# Mutating a minibinder against UPF0145 protein SAV_4658

Target, SAV_4658 from Streptomyces avermitilis: MGIEEYGGGQGPHSDVLVVTTNDVPGYRVQHVIGEVFGLTVRSRHLGSQIGAGLKSMIGGELKGLTKTLVETRNQAMERLVEQARVRGGNGILMMRFDVTEAADVGTEVCAYGTAVVLVKA

Starting binder: DAREALRAALERAYARFVRRGLSASTFASMALQILESFEFPPRELRRVRRRIKVLAGRGRSEDIYRYLDAVLRQ

Backbone model:
């Protein structure tokens, strides 16, 4: 069930609807699967020790901090969606992001929410 | 360095999320996500994934954390 009204901006091929609300108009929660998490860490050390793929993207560093935040959030979101999908969910309700800067780690982004099975009401 | 940062990230995740009552399976998933974030060598990641899945089946997040900490101290 790939609905693009709310989740379409989360990834072009997502079959999991992600919303920040506790309901989706026109749908009801058939059952709750549970909490799901997507976590991405952007270590300051990755830039010097990262494999060939990231080295080839050194030019991306020139795009500045905004692109780095977008990439980090997108990766956390993709991981969140995959956790819901693997557990049989087609929706994630009450999705939130927590972003933390830790000097000894880097940027930590945690996306979390409640994975559910939605059915048309 | 990268190992120290990775160990710190795992410790933070363990302390923060296990306190919230996360299952060993969920913690195992988060630990793998952290390893992938640091681009842990793919061959070794497959070994770690297999071991973590076994440990998660025993239901003790601490065993997973101890295993990973030992791996990263080598």
């Amino acid at each position: 069930m790939g609905i693009e009204e709310y989740g379409g901006g989360q990834g072009p091929h997502s079959d999991v609807l992600v919303v920040t609300t506790n309901d989706v108009p026109g749908y009801r929660v058939q059952h709750v699967i549970g909490e799901v998490f997507g976590l991405t860490v952007r270590s300051r050390h990755l830039g010097s020790q990262i494999g060939a793929g990231l080295k080839s993207m050194i030019g991306g560093e020139l795009k500045g901090l905004t692109k780095t935040l977008v990439e980090t959030r997108n990766q956390a979101m993709e991981r969140l969606v995959e956790q819901a999908r693997v557990r049989g969910g087609n929706g994630i309700l009450m999705m939130r992001f927590d972003v933390t800067e830790a000097a000894d780690v880097g940027t930590e982004v945690c996306a979390y929410g409640t994975a559910v099975v939605l059915v048309k009401a | 360095d990268a190992r120290e940062a990775l160990r710190a990230a795992l410790e933070r995740a363990y302390a923060r999320f296990v306190r919230r009552g996360l299952s060993a399976s969920t913690f195992a998933s988060m630990a793998l996500q952290i390893l992938e974030s640091f681009e842990f060598p793919p061959r070794e990641l497959r070994r770690v994934r297999r071991r973590i899945k076994v440990l998660a089946g025993r239901g003790r997040s601490e065993d997973i954390y101890r295993y990973l900490d030992a791996v990263l101290r080598q």

All structures and outcomes here are model predictions, untested by experiment.

## A2T, Q33V, F38Y and E39F

How do A2T, Q33V, F38Y and E39F affect the starting binder?

Result: The variant is computed to be unfavorable and is dropped. Binder Gln33 originally hydrogen-bonds to the backbone of target Phe37 and Leu39, which valine's side chain cannot do. The variant cannot be placed reliably, so the cause remains uncertain.

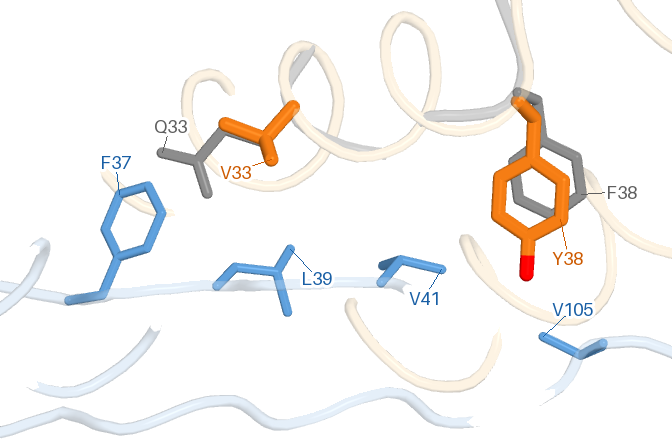
Q33V and F38Y, with old side chains overlaid in gray, new ones in orange, and target Phe37, Leu39, Val41 and Val105 in blue. Throughout, dashed lines are the polar contacts of just the one model drawn; the text counts only contacts that most of the models share.

## A2E and Q33M

What happens with A2E and Q33M?

Result: The pair is computed to be favorable and is kept. Binder Met33 trades glutamine's side-chain hydrogen bonds for packing against target Gly38, Leu39 and Gln83, still touching Arg79. A flexible, nonpolar chain plausibly suits this spot between strand and helix. However, binder position 2 also shifts from target Gln49 to His45, so either mutation could be responsible.

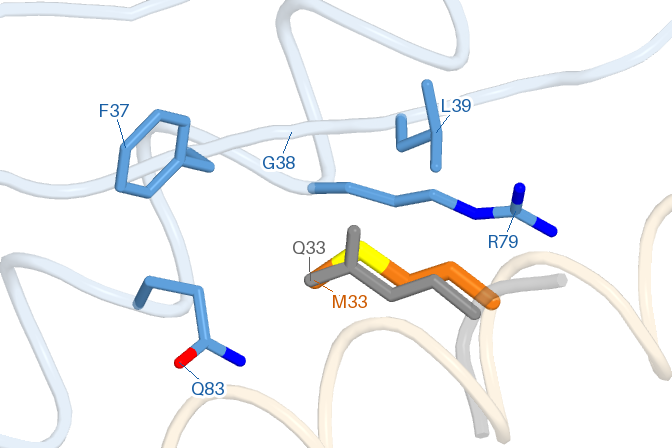
Q33M with target Gly38, Leu39, Arg79 and Gln83.

## S29N, E36W, S37I and E39V

How does the combination S29N, E36W, S37I and E39V fare?

Result: It is computed to be strongly unfavorable and is discarded. No dependable complex emerges. Binder Glu36 and Ser37 previously make polar bonds to target Arg79, and their hydrophobic replacements probably leave that charge poorly partnered.

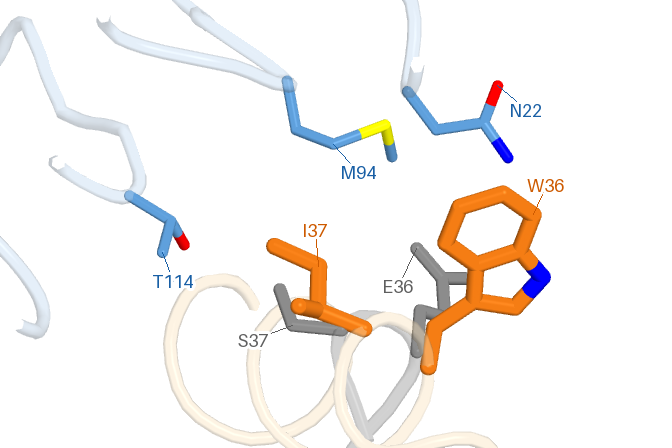
S37I and E36W, old binder overlaid on the new pose, with target Asn22, Met94 and Thr114.

## R20H

What does R20H do alone?

Result: This mutation is computed to be unfavorable and is not adopted. Neither side chain touches the target steadily, and new contacts elsewhere, including a salt bridge from binder Glu4 to target Arg44, do not explain the decline.

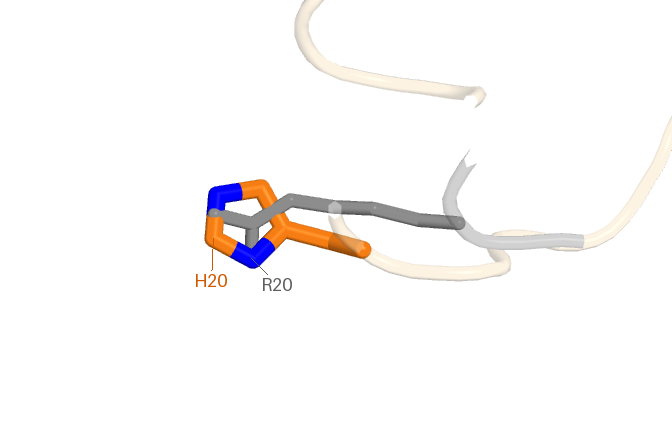
R20H on the binder.

## F17M

What follows from F17M in the binder's first helix?

Result: Computed to be slightly favorable, it joins the best design so far. Neither residue has a lasting target contact. Binder Asp1 gains a salt bridge to target Arg44, so the small benefit may be indirect.

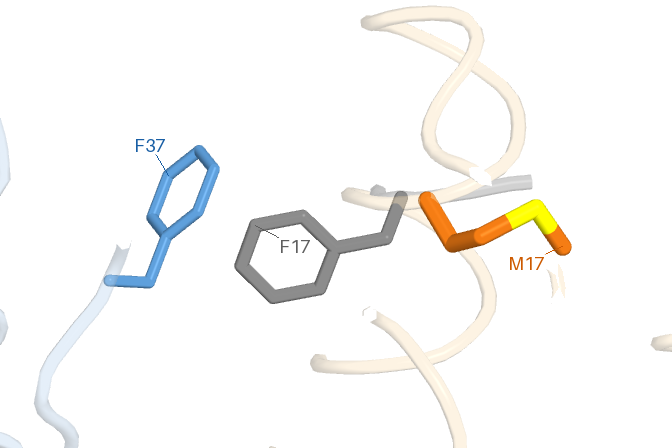
F17M with target Phe37.

## M33E

How does the binder respond to M33E?

Result: The change is computed to be unfavorable, so Met33 stays. Methionine lies against target Gly38, Leu39 and Arg79, whereas the glutamate variant has no trustworthy placement. Even near arginine, a carboxylate may be costly to bury.

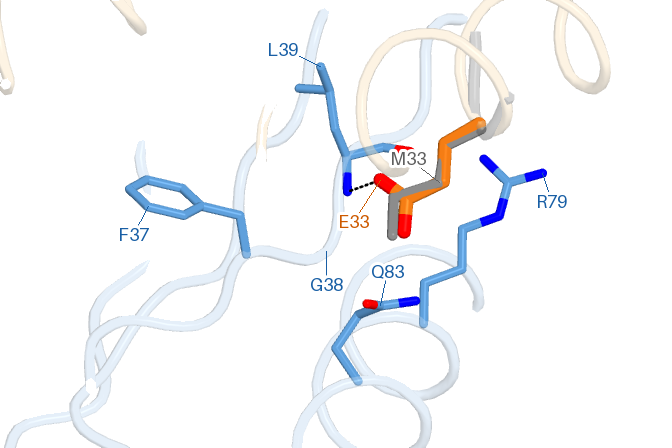
M33E with target Gly38, Leu39 and Arg79.

## R16N, M30Y and I34Y

What comes of R16N, M30Y and I34Y?

Result: Together they are computed to be strongly unfavorable and are rejected. Beforehand, binder Arg16 pairs with target Glu108, while binder Met30 and Ile34 cover target Phe37 and Leu39. The new arrangement is uncertain, but lost charge or crowding by the tyrosines could be responsible.

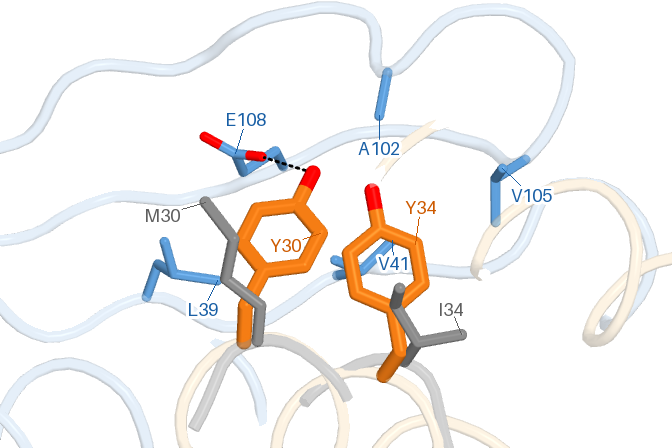
I34Y and M30Y, old binder overlaid, with target Leu39, Val41 and Glu108.

## D1S, L22A, M33Q and I34V

What is the effect of D1S, L22A, M33Q and I34V?

Result: The set is computed to be unfavorable and is left behind. In the binder, Ser1 loses the salt bridge to target Arg44, Ala22 no longer reaches target Phe37, and Val34 only grazes target Leu39. Binder Gln33 exchanges some packing for a hydrogen bond. Thinner hydrophobic coverage is a likely cost.

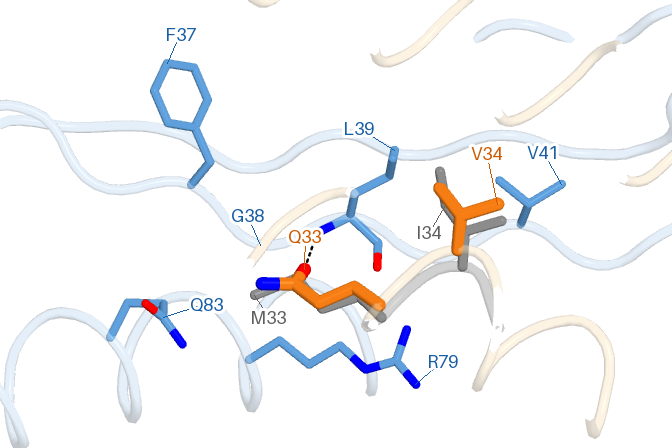
M33Q and I34V with target Phe37, Leu39 and Arg79.

## R16Y

What if R16Y is the only mutation?

Result: It is computed to be strongly unfavorable, and binder Arg16 remains. Tyrosine cannot reproduce the salt bridge to target Glu108, and the model finds no convincing complex. This suggests that the position needs a long, positively charged side chain.

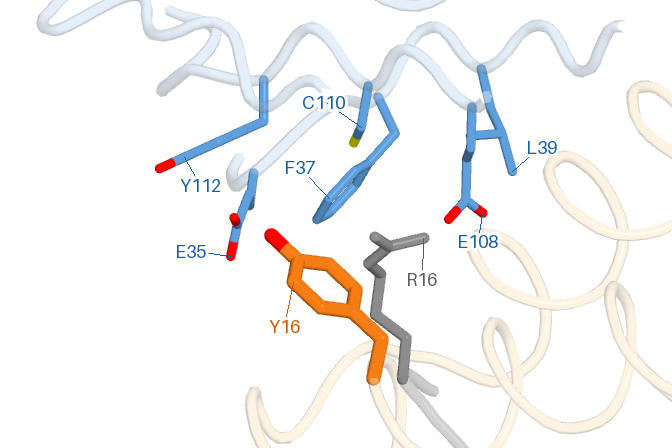
R16Y with target Phe37, Glu108 and Cys110.

## A5Y, T26W, M30R and E36Y

Where do A5Y, T26W, M30R and E36Y lead?

Result: This variant is computed to be strongly unfavorable and is set aside. Binder Thr26 and Met30 previously rest on target Phe37, where bulk or charge may fit poorly, and E36Y removes a salt bridge to target Arg79. With the binder's placement unresolved, these explanations are tentative.

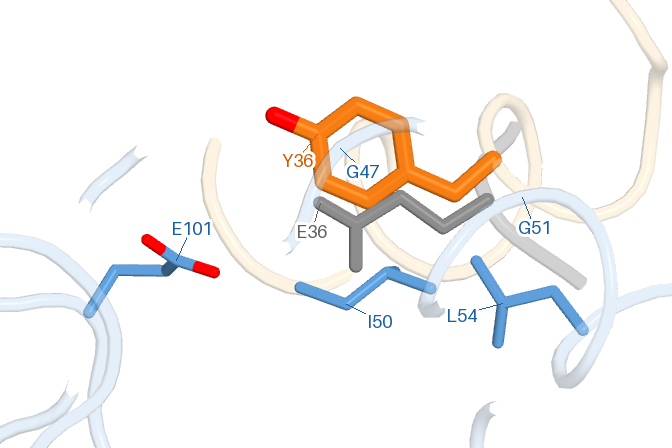
E36Y, old binder overlaid, with target Ile50, Leu54 and Glu101.

## S37D

What does S37D change in the binder's second helix?

Result: The mutation is computed to be favorable and is carried forward. Binder Asp37 keeps serine's hydrogen bond to the backbone of target Val41, packs against Thr40, and turns the hydrogen bond with Arg79 into a salt bridge. Charge pairing probably helps. Elsewhere, binder Arg16 gains a salt bridge to target Asp98, while binder Asp1 loses its own.

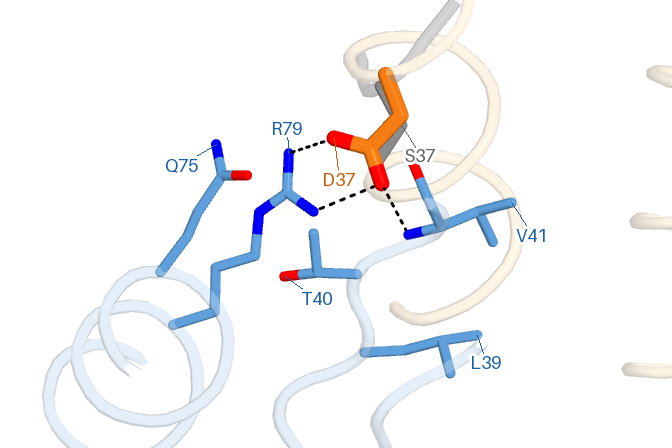
S37D, old binder overlaid, with target Thr40, Val41 and Arg79.

## D1S, R20H, L22V and T26V

How do D1S, R20H, L22V and T26V perform together?

Result: They are computed to be favorable, and all enter the best design so far. Binder Arg20 by now forms a salt bridge with target Glu35; histidine substitutes a hydrogen bond and nestles against Glu35, Phe37 and Tyr112. Both new valines maintain contact with target Phe37, while binder Ser1 only brushes target His45. Compact side chains may fit this aromatic patch more snugly.

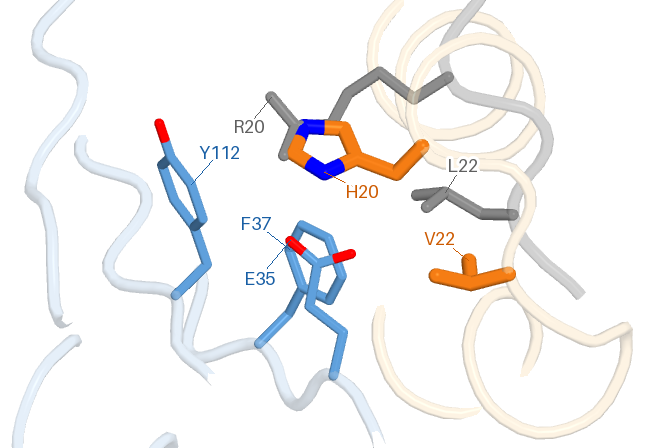
R20H and L22V with target Glu35, Phe37 and Tyr112.

## A15E and R73D

What happens when A15E and R73D add negative charge?

Result: The pair is computed to be strongly unfavorable and is dropped. Neither position contacts the target steadily, before or after. Despite gains elsewhere, binder His20 loses target Glu35 and binder Arg16 leaves target Phe37. The effect appears indirect, and its cause is unclear.

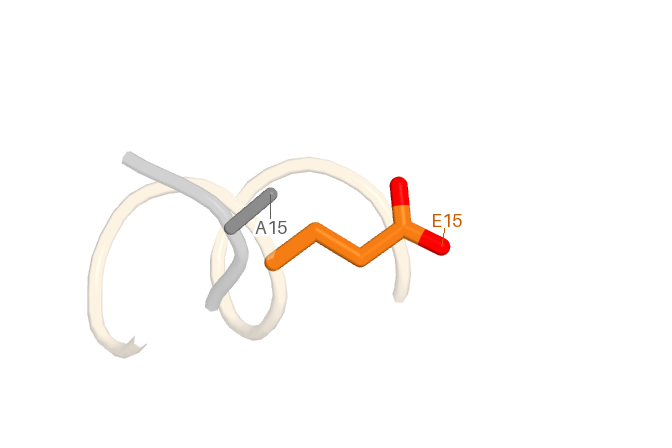
A15E on the binder.

## V22L and M33Q

What does restoring starting residues through V22L and M33Q do?

Result: Computed to be strongly unfavorable, this reversal is not kept. Binder Leu22 touches the same target residues as valine, but binder Gln33 gives up packing on target Gly38, Leu39 and Gln83 for a hydrogen bond to the Leu39 backbone. That suggests methionine matters, although binder His20 also loses target Glu35 and neither mutation is isolated.

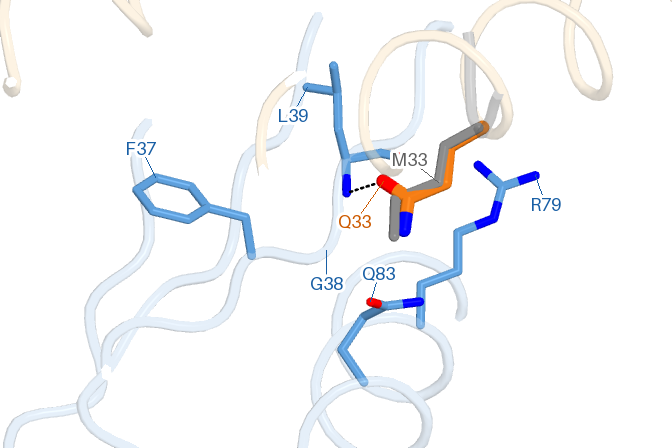
M33Q with target Gly38, Leu39, Arg79 and Gln83.

## H20R

How does H20R fare in this setting?

Result: The mutation is computed to be unfavorable, so histidine stays. Arginine regains the salt bridge to target Glu35, but binder positions 20 and 22 stop packing against that residue. Since R20H alone is unfavorable earlier, when position 20 lacks steady contacts, histidine's advantage seems to depend on its surroundings.

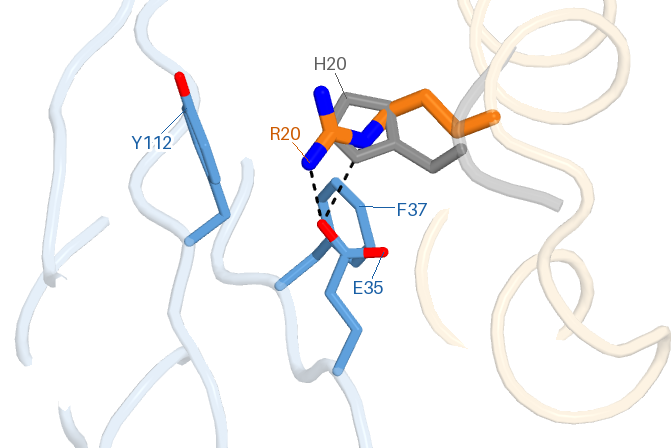
H20R with target Glu35, Phe37 and Tyr112.

## E11R, M17A and S29P

What do E11R, M17A and S29P bring?

Result: The combination is computed to be favorable and is retained. Binder Pro29 rests against target Gln83, which serine only skims, while binder positions 11 and 17 still lack steady contacts. Binder Met30 and Phe38 pick up target Leu39 and Leu46, respectively. Broader packing may explain the gain, though no single mutation can be credited.

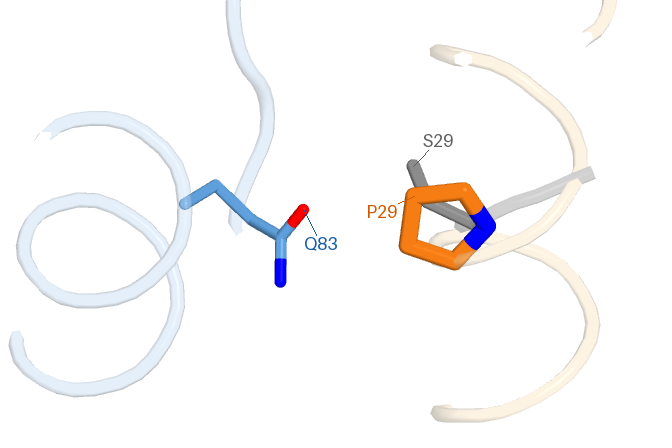
S29P with target Gln83.

## The overall best design

The variant adding E11R, M17A and S29P is the overall best, computed to be far more favorable than the start, with a confidently predicted interface.

Its sequence: SEREALRAALRRAYARAVRHGVSASVFAPMALMILEDFEFPPRELRRVRRRIKVLAGRGRSEDIYRYLDAVLRQ

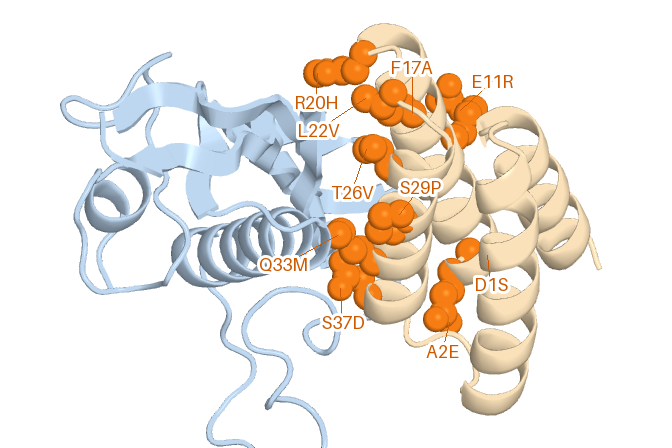
The final complex, with the target pale blue, the binder pale orange and side chains that differ from the start as orange spheres.

## What does this target want from a binder?

The predictions favor nonpolar coverage of the target's strands. Binder Val22, Val26 and Met30 surround target Phe37, binder Met30, Met33 and Ile34 cover target Leu39, and binder Phe38 meets target Val41 and Leu46.

Around that core, they favor matched polar partners: acidic binder residues at 36 and 37 for target Arg79, binder arginines at 12 and 16 for target Glu108 and Asp98, and binder His20 when it can reach target Glu35 and Tyr112.

They disfavor glutamate at binder position 33 and tyrosine at 16. Combined mutations also caution, less conclusively, against glutamine at 33, bulky aromatics at 26, 30, 34 or 36, trimming the hydrophobic core too far, and adding acids at 15 and 73.